Reading a Binder Interface around a Buried Charge Pattern on a PglD N-Terminal Domain

The most distinctive residue of this site is an arginine on the target, set in a helix close to where that helix gives way to a loop. It is a positive charge in a surface otherwise dominated by acids, so a binder that meets the acids with its own arginines must also find something negative for this one place. The target is the PglD N-terminal domain-containing protein from Acinetobacter, and the sequence used may be one domain of it. The binder is a minibinder of 75 residues that meets the target with two helices. Both the complexes and the binding effects described here come from computation on modelled interfaces; nothing has been measured.

Target sequence: MLNKPSLLILGAGGYGLAVAEAAELSGQWQEIMFADDRWPATQHVAEYNIVTNIANLNQLQNTQLQAIVAVGNNTLRQQWQQTLRALGIELTSVIHPKTVVSPTADIGLGVSVMAGCVISYKTVINDGVILNIGTLLDHDVVIEEFAHLSVGVKVAGGQTIAAHSFLEVGTCILH

Starting binder sequence: SLEELLAGNLERANKESKALMDAIEEIRRARERGEEPSPQALSRFRRGLSRVEDDPIAIDAIGERLEARLEEEGR

This is the structural model for those sequences.
């Protein structure tokens, strides 16, 4: 009997909606819902419900719930991820199905990997990392926690991207 | 339910403690070969520390794993 969890996405902005689309296309979740600080005044975004704000996460009682933080600010994403962990809410990663991910890659929790990303041989992606559309990571790359690699970032083999880095659209990290 | 929440917390703590111990072992093995630990190994170690930092169940499980390991090496 198949028992898929529900997904709670923290942050109902444009990136949150992009993560929801990736999650929908992956087919891994029964239901997708949002947490956002505009709740309760705003209770919907696109076809999705906003069911709580961040302050009231402790009132969720769904034992089949997984969560991911989908806000671009690295410090805020880390803080909200720490809140989820303190509440015992299971973190997950969301990986767009149109990606190329080496079976040797090591992807942490709370990671979002958007369409067109390539994650190559023995690359490590730590917790809370954002890999936005078309990010290309060569072999033996290390992306430390809560880094944000924006659209079209390219990272040469063997490079390490420091924790909480923000790499702007199209950044190329050379040997 | 509370029972399911507690079971989930224990399962998470067990995974976290194992992951940290595996990262430590990866570093130990590199040093036993006379090598510097790889950036990947160091990164997994930092990730393991970050995850267990505020999880006392995971900290206790690490202690149990260390004790079991010392017994094996003492044989």
């Amino acid at each position: 009997m198949l028992n898929k969890p529900s997904l709670l996405i923290l942050g109902a902005g444009g990136y949150g909606l992009a993560v929801a689309e990736a999650a929908e296309l992956s087919g891994q979740w029964q239901e997708i819902m949002f947490a956002d600080d505009r709740w309760p005044a705003t209770q919907h975004v696109a076809e999705y419900n906003i069911v709580t704000n961040i302050a009231n996460l402790n009132q969720l009682q769904n034992t089949q719930l997984q969560a991911i933080v989908a806000v671009g600010n690295n410090t805020l994403r880390q803080q909200w991820q720490q809140t989820l962990r303190a509440l015992g809410i299971e973190l997950t990663s969301v990986i767009h199905p149109k990606t190329v991910v080496s079976p040797t890659a090591d992807i942490g929790l709370g990671v979002s990997v958007m369409a067109g990303c390539v994650i190559s041989y023995k690359t490590v992606i730590n917790d809370g990392v954002i890999l936005n559309i078309g990010t290309l990571l060569d072999h033996d790359v290390v992306i430390e926690e809560f880094a944000h690699l924006s659209v079209g970032v390219k990272v040469a083999g063997g490079q390490t991207i420091a924790a909480h880095s923000f790499l702007e659209v199209g950044t190329c990290i050379l040997h | 339910s509370l029972e399911e929440l507690l079971a989930g917390n224990l399962e998470r703590a067990n995974k976290e403690s194992k992951a940290l111990m595996d990262a430590i072992e990866e570093i130990r093995r590199a040093r036993e070969r006379g090598e510097e630990p790889s950036p990947q190994a160091l990164s997994r170690f930092r990730r393991g520390l970050s995850r267990v930092e505020d999880d006392p169940i995971a900290i206790d499980a690490i202690g149990e794993r260390l004790e079991a390991r010392l017994e094996e090496e003492g044989r």

The distinctive arginine is target R85. In the starting model, binder E16 on helix 1 forms a salt bridge with it, while binder R12, also on helix 1, places a like charge nearby. Helix 2 supplies most of the remaining interface. Binder R44 and R47 pair with target D106, binder R46 with target E144, and binder R51 with target D127. Between these charges lies a less polar patch, where binder Q40 packs against target V124 and V142. Binder S43 hydrogen-bonds to target N126 and E144, and binder S50 to target E145. Each variant below is made from the best design so far, called the baseline, and is compared with it.

The first variant is G8K+E16D, and binding is predicted to improve over the baseline. Both changes are on helix 1. G8 has no steady contact with the target, whereas the side chain of K8 hydrogen-bonds to the backbone of target T63. At position 16 the salt bridge with target R85 survives the change, since aspartate is shorter than glutamate but carries the same charge. Binder R51 also comes to pack against target R85. The extra polar contact from K8 may contribute, but the two changes are not separated. This variant becomes the baseline.

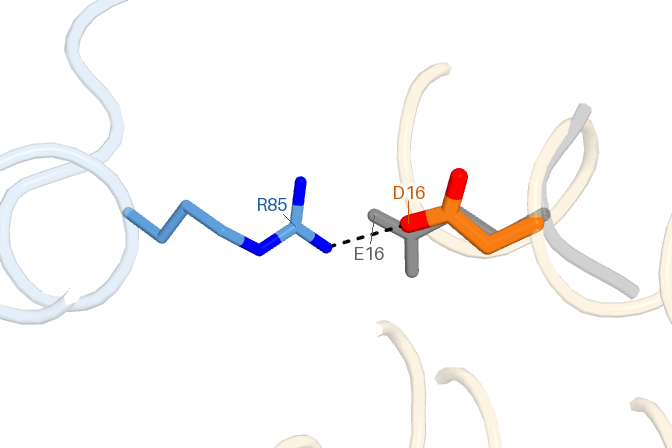
Close-up of E16D beside target R85, with the old side chain in gray, the new one in orange and the target in blue. Here and below, any dashes link polar atoms that lie close in one sampled model; a bond that most other predictions lack is treated as absent in the text.

The next variant, R44M+S50D, is predicted to be strongly unfavorable for binding. Both positions are on helix 2. In the baseline, R44 forms a salt bridge with target D106 and S50 hydrogen-bonds to target E145. Neither new side chain is placed reliably by the model, so their contacts cannot be described. The likely difficulty is charge: methionine cannot pair with D106, and an aspartate at position 50 would bring a negative charge towards E145. The baseline is unchanged.

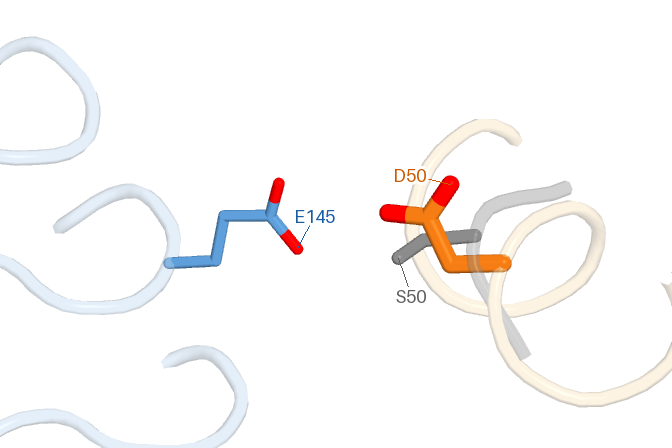
Close-up of S50D and target E145.

A7I+S43A follows, and it is probably a better binder by prediction. Position 7, on helix 1, has no steady target contact before or after the change. Position 43, on helix 2, changes character: S43 hydrogen-bonds to target N126 and E144, while A43 packs against target V124 and V142 and keeps a hydrogen bond to N126 through its own backbone. Nearby, the side chain of binder R47 gains hydrogen bonds to the backbone of target D106 and I125, though it no longer packs on N126 and D127, and R51 stops packing on R85. A small nonpolar side chain plausibly suits the two valines better than a hydroxyl does, although A7I may also play a part. The variant is carried forward as the baseline.

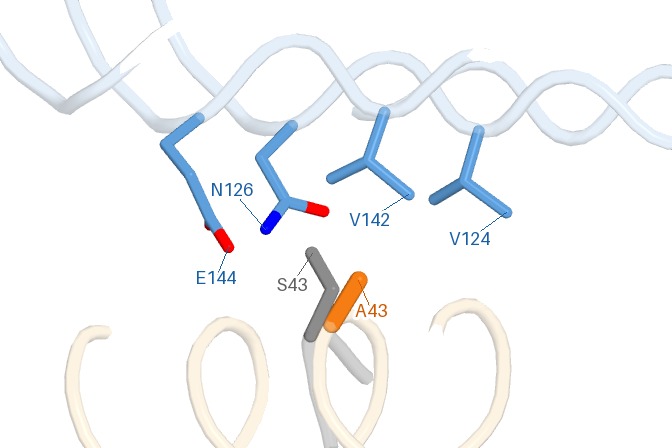
Close-up of S43A with target V124, N126, V142 and E144.

With P39L+A43E, on helix 2, binding is predicted to deteriorate severely against the baseline. P39 only grazes target V142, and L39 packs against it properly. E43 still packs on target V124 and V142 and hydrogen-bonds to N126, but its negative charge now sits close to target E144. Binder Q40 gains contacts with target T104 and K122 but loses its hydrogen bond to D140, and R47 gives up its hydrogen bonds to the backbone of D106 and I125 while packing on D127. Repulsion between E43 and E144 is a reasonable explanation, though L39 cannot be excluded as a contributor. The baseline stays as it was.

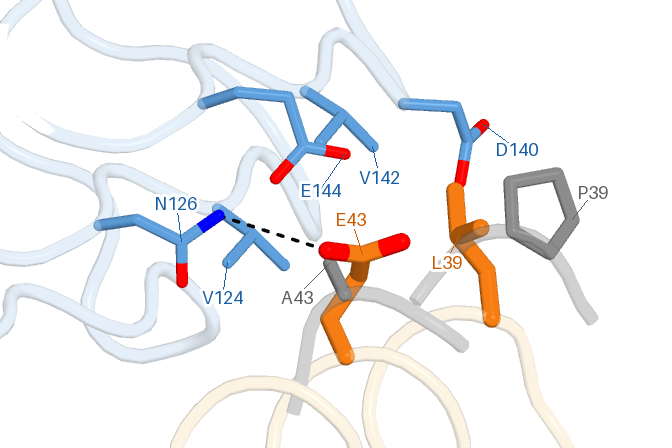
Close-up of A43E and P39L with target V124, N126, D140, V142 and E144.

E4H+R51W is predicted to be strongly unfavorable for binding. E4, on helix 1, packs against target T63. R51, on helix 2, does more: its backbone hydrogen-bonds to target R85, and its side chain packs on target L109 and forms a salt bridge with D127. The model settles on no dependable position for either replacement. Tryptophan is large and aromatic but carries no charge for D127, which probably matters here; the share due to E4H is unknown. The baseline is kept.

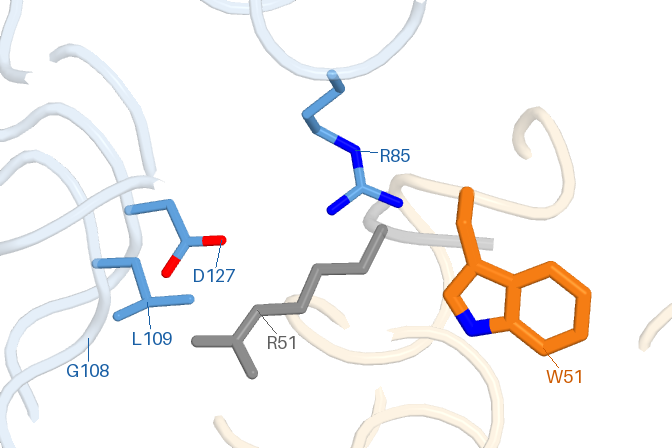
Close-up of R51W, laid onto the pose of the earlier design, with target R85, G108, L109 and D127.

L42W+G63E is, by prediction, probably a neutral change. Both positions are on helix 2, and neither touches the target steadily before or after. Although one change adds an aromatic ring and the other a charge, neither reaches the interface, which is consistent with the result. The variant is not adopted.

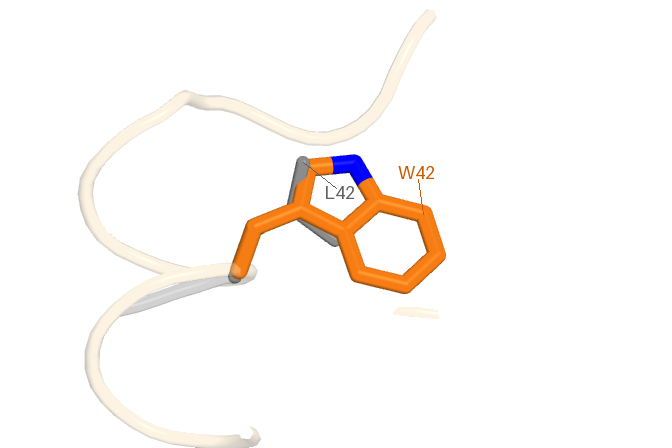
Close-up of L42W, with no target residue close enough to be drawn.

For Q40Y+R47T, also on helix 2, binding is predicted to deteriorate severely against the baseline. The side chain of Q40 hydrogen-bonds to the backbone of target K122 and to D140, and it packs on V124. R47 forms a salt bridge with target D106 and hydrogen-bonds to N126 and to the backbone of D106 and I125. Y40 and T47 are both left without a trustworthy placement. Threonine is short and uncharged, so it cannot replace the salt bridge of R47, but the effect of Q40Y is mixed in with that loss. The baseline remains.

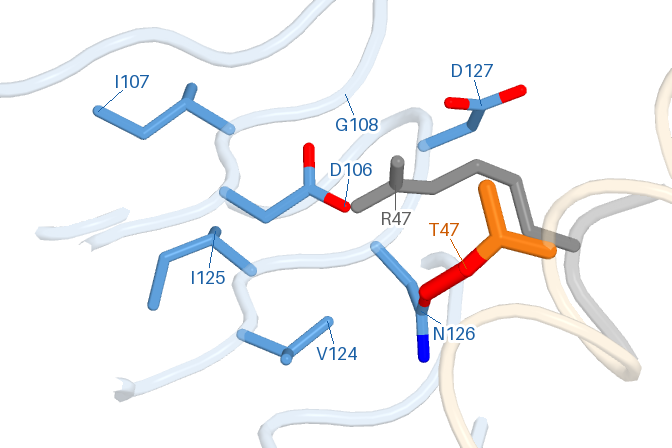
Close-up of R47T with target D106, I107, G108, V124, I125, N126 and D127.

R12W+R51D is predicted to be strongly unfavorable for binding. On helix 1, the side chain of R12 hydrogen-bonds to the backbone of target R85 even though the two like charges lie close together. On helix 2, R51 holds its salt bridge with target D127, its packing on L109 and its backbone hydrogen bond to R85. The modelled positions of W12 and D51 are too uncertain to read contacts from. Aspartate at position 51 reverses the charge that faces D127, which offers a simple reason, with R12W as a possible second one. The design does not replace the baseline.

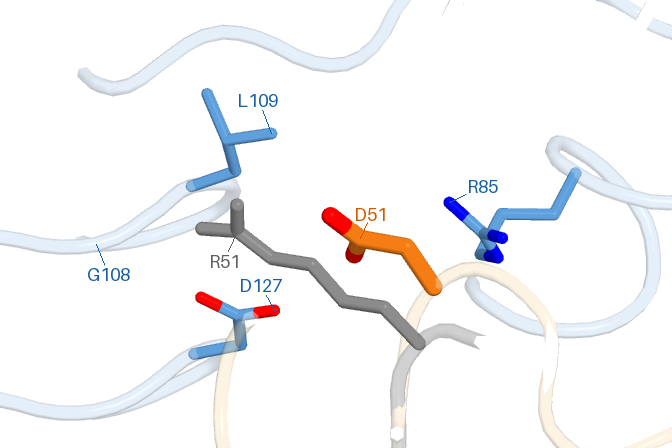
Close-up of R51D, laid onto the pose of the earlier design, with target R85, G108, L109 and D127.

K8A+R12Q, on helix 1, is probably a neutral change by prediction. K8 loses its hydrogen bond to the backbone of target T63, and A8 has only marginal contact with target G88. Q12 likewise keeps little more than a glancing contact with R85, where R12 had hydrogen-bonded to the backbone. In exchange, binder R51 packs against R85. Removing the like charge of R12 from beside R85 may offset the lost hydrogen bonds. The baseline is retained, with K8 and R12 in place.

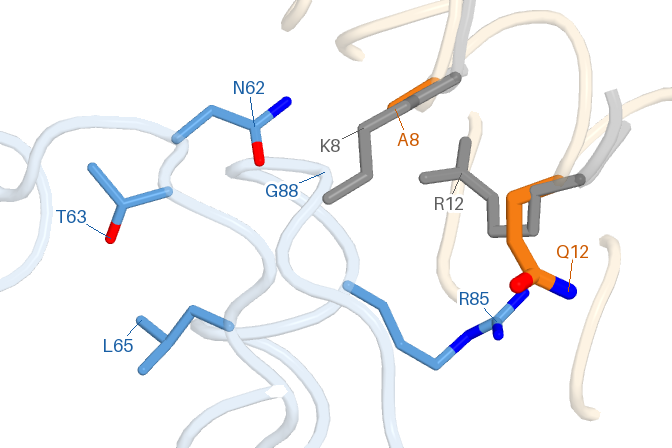
Close-up of R12Q and K8A with target N62, T63, L65, R85 and G88.

In Q40L+R47W, binding is predicted to deteriorate severely against the baseline. The same two helix 2 positions are involved as in Q40Y+R47T, with the same contacts at stake: Q40 with target K122, V124 and D140, and R47 with D106, I125 and N126. Again the model gives no firm placement for the new side chains. Leucine could suit V124 but cannot hydrogen-bond to D140 through its side chain, and tryptophan lacks the charge that pairs with D106. Which loss weighs more cannot be told, and the baseline stands.

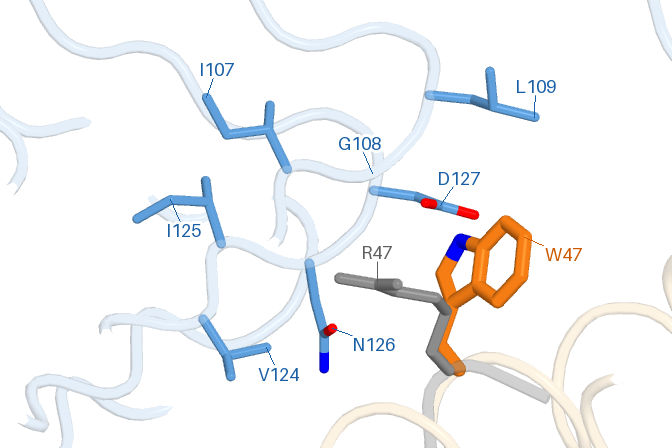
Close-up of R47W, laid onto the pose of the earlier design, with target I107, G108, L109, V124, I125, N126 and D127.

D16F+A43D is predicted to be strongly unfavorable for binding. D16, on helix 1, forms the salt bridge with target R85, while A43, on helix 2, packs on target V124 and V142 and hydrogen-bonds to N126 through its backbone. Neither F16 nor D43 can be located with confidence. Phenylalanine removes the negative charge that answers R85, and aspartate puts one near E144; either could be responsible. The baseline does not change.

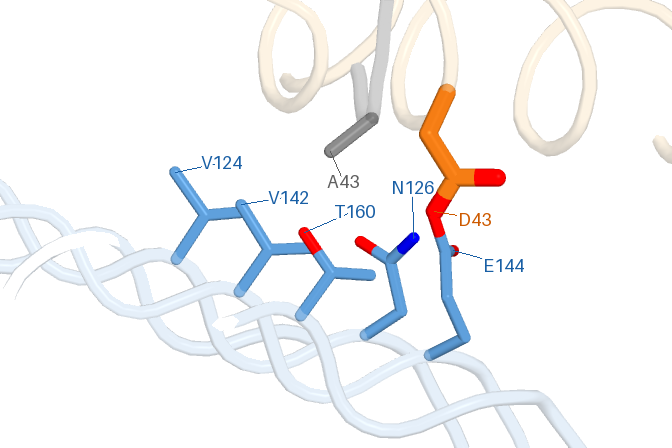
Close-up of A43D, laid onto the pose of the earlier design, with target V124, N126, V142, E144 and T160.

D16E+R51Y is, by prediction, probably a much worse binder. D16E restores the residue of the starting design and preserves the negative charge near target R85, although here the model is unsure where E16 lies. R51 again gives up its salt bridge with target D127, its packing on L109 and its backbone hydrogen bond to R85, and Y51 has no reliable position of its own. Because tyrosine has no positive charge for D127, R51Y is the likelier cause, but the pair does not prove it. The baseline is kept.

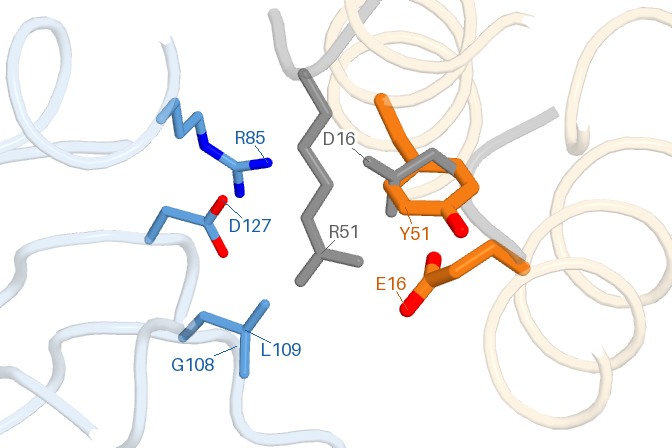
Close-up of R51Y and D16E with target R85, G108, L109 and D127.

With L5A+R51A, binding is predicted to deteriorate severely against the baseline. L5, on helix 1, has only slight contact with target L87 and G88, so there is little to lose there. R51, on helix 2, has the contacts with R85, L109 and D127 already described. The placement of both alanines is unclear. Alanine is too small and too nonpolar to stand in for an arginine facing D127, which is the probable reason, with some allowance for L5A. The baseline continues.

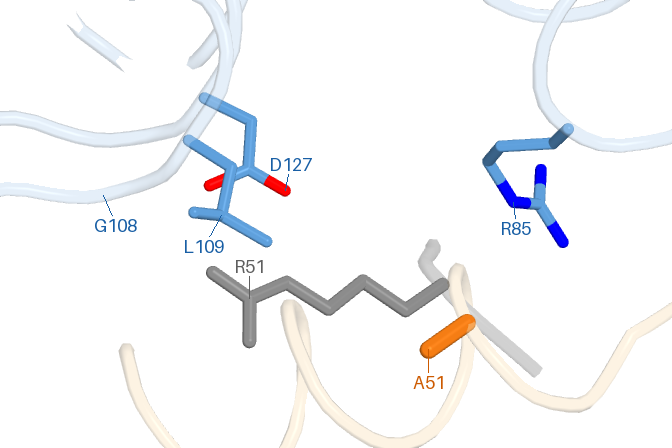
Close-up of R51A with target R85, G108, L109 and D127.

L5W+S50K is predicted to be unfavorable for binding, by a plain rather than a large margin. On helix 1, W5 touches target L87 and G88 as lightly as L5 does. On helix 2, K50 replaces the hydrogen bond of S50 to target E145 with a salt bridge. Elsewhere, binder A43 no longer packs on V124, and R47 trades its hydrogen bonds to the backbone of D106 and I125 for packing on N126 and D127. The new charge pair perhaps fails to repay these losses. The baseline is unaltered.

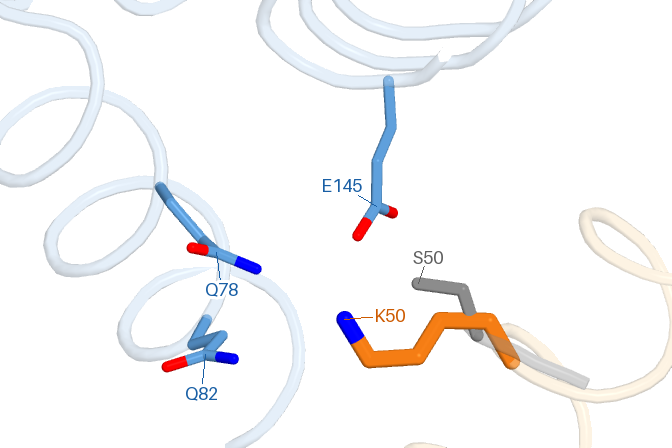
Close-up of S50K with target Q78, Q82 and E145.

N9V+M21A, on helix 1, is probably a better binder by prediction. Position 9 has only a marginal contact with target G88 both before and after, and position 21 has no steady target contact at all. The visible differences lie elsewhere: binder R12 now packs on target R85, D54 forms a salt bridge with R85, and A58 packs on A86, while K8 loses its hydrogen bond to the backbone of T63. The added negative partner for R85 may help, but the contacts do not show how either change brings it about. The variant becomes the baseline.

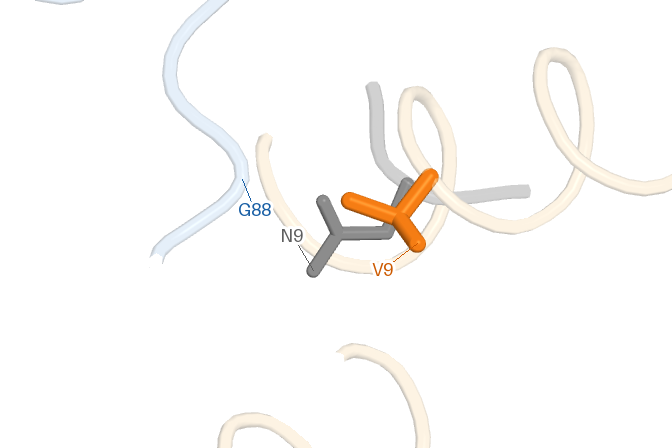
Close-up of N9V and target G88.

For R12Y+A58L, binding is predicted to deteriorate severely against the baseline. R12, on helix 1, packs on target R85 and hydrogen-bonds to its backbone; A58, on helix 2, packs on target A86. Y12 and L58 have no steady target contact. The disturbance spreads, as binder L5 loses its packing on G88, D16 its salt bridge with R85, and R51 its backbone hydrogen bond to R85, leaving R51 as a like charge near it. Leucine may simply be too bulky beside A86, though R12Y could equally be at fault. The baseline is retained.

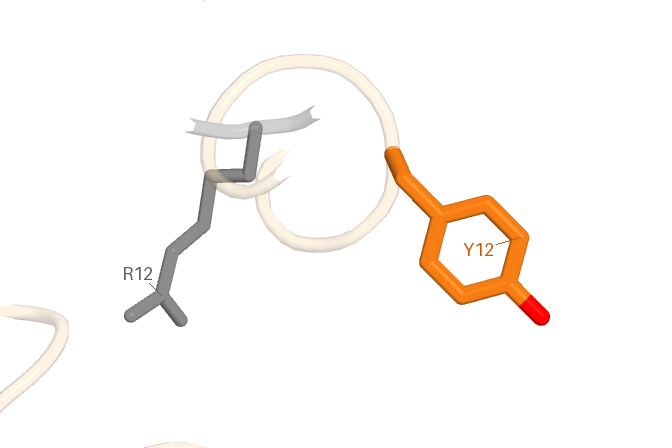
Close-up of R12Y, with the old binder laid onto the new pose and no target residue close enough to be drawn.

D16N+I62V is predicted to be unfavorable for binding, again by a plain margin. On helix 1, N16 has no steady target contact, so the salt bridge of D16 with target R85 is gone, and binder R51 now sits near R85 as a like charge. On helix 2, I62 lightly touches target A86, L87 and G88, whereas V62 reaches only A86. Asparagine resembles aspartate in size but lacks its charge, which probably explains much of the decline; the trimmed contact at position 62 may add to it. The baseline is not replaced.

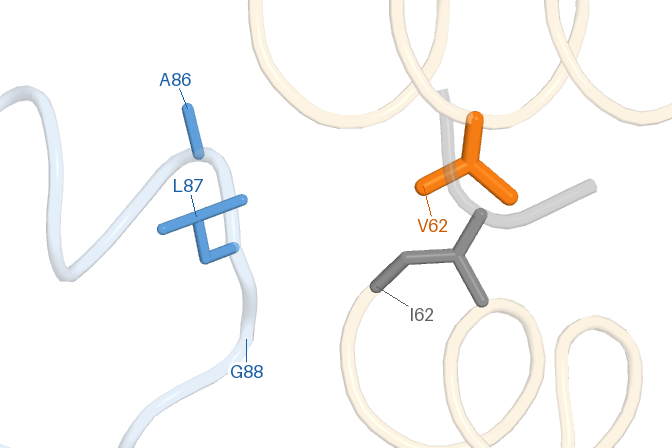
Close-up of I62V with target A86, L87 and G88.

The best design overall is therefore the one that N9V+M21A produced. It carries A7I, G8K, N9V, E16D, M21A and S43A relative to the start, and it is predicted to bind far better than the starting design, through an interface modelled with confidence.

Final binder sequence: SLEELLIKVLERANKDSKALADAIEEIRRARERGEEPSPQALARFRRGLSRVEDDPIAIDAIGERLEARLEEEGR

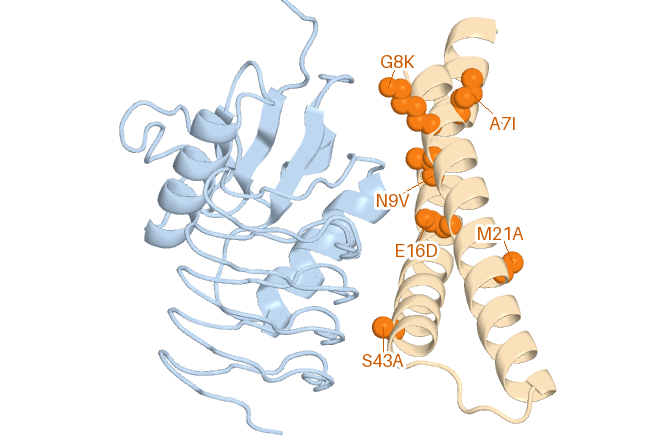
The whole final complex, with the target in pale blue, the binder in pale orange and the side chains that differ from the start as orange spheres.

Taken together, the predictions favor a binder whose second helix presents positive side chains to the target's acids. R51 has the most consistent support: tryptophan, aspartate, tyrosine and alanine there all accompany a large predicted loss, although each came with another change. An arginine is also favored at position 47, facing D106, but it was replaced only together with Q40, so the two cannot be ranked. R44 was tested once, in company, and R46, which pairs with E144, was never changed; keeping both is the cautious choice.

Target R85 asks for the opposite charge. Aspartate at position 16 is favored, with D54 and D55 also pairing with R85 in the final model, and losing the charge at position 16 accompanies a predicted decline. R12 is less clear, since glutamine was tolerated alongside K8A while the aromatic replacements came with large losses. K8 appears dispensable.

Between the charges, the valine patch favors a small nonpolar residue at position 43, and acids there are best avoided because E144 is close. Serine is the safest choice tried at position 50, where even a lysine that pairs with E145 came with a decline. Near A86, a small residue at position 58 is the prudent option. Positions without steady target contact, such as 42 and 63, tolerate change, but they offer little direct route to a better interface.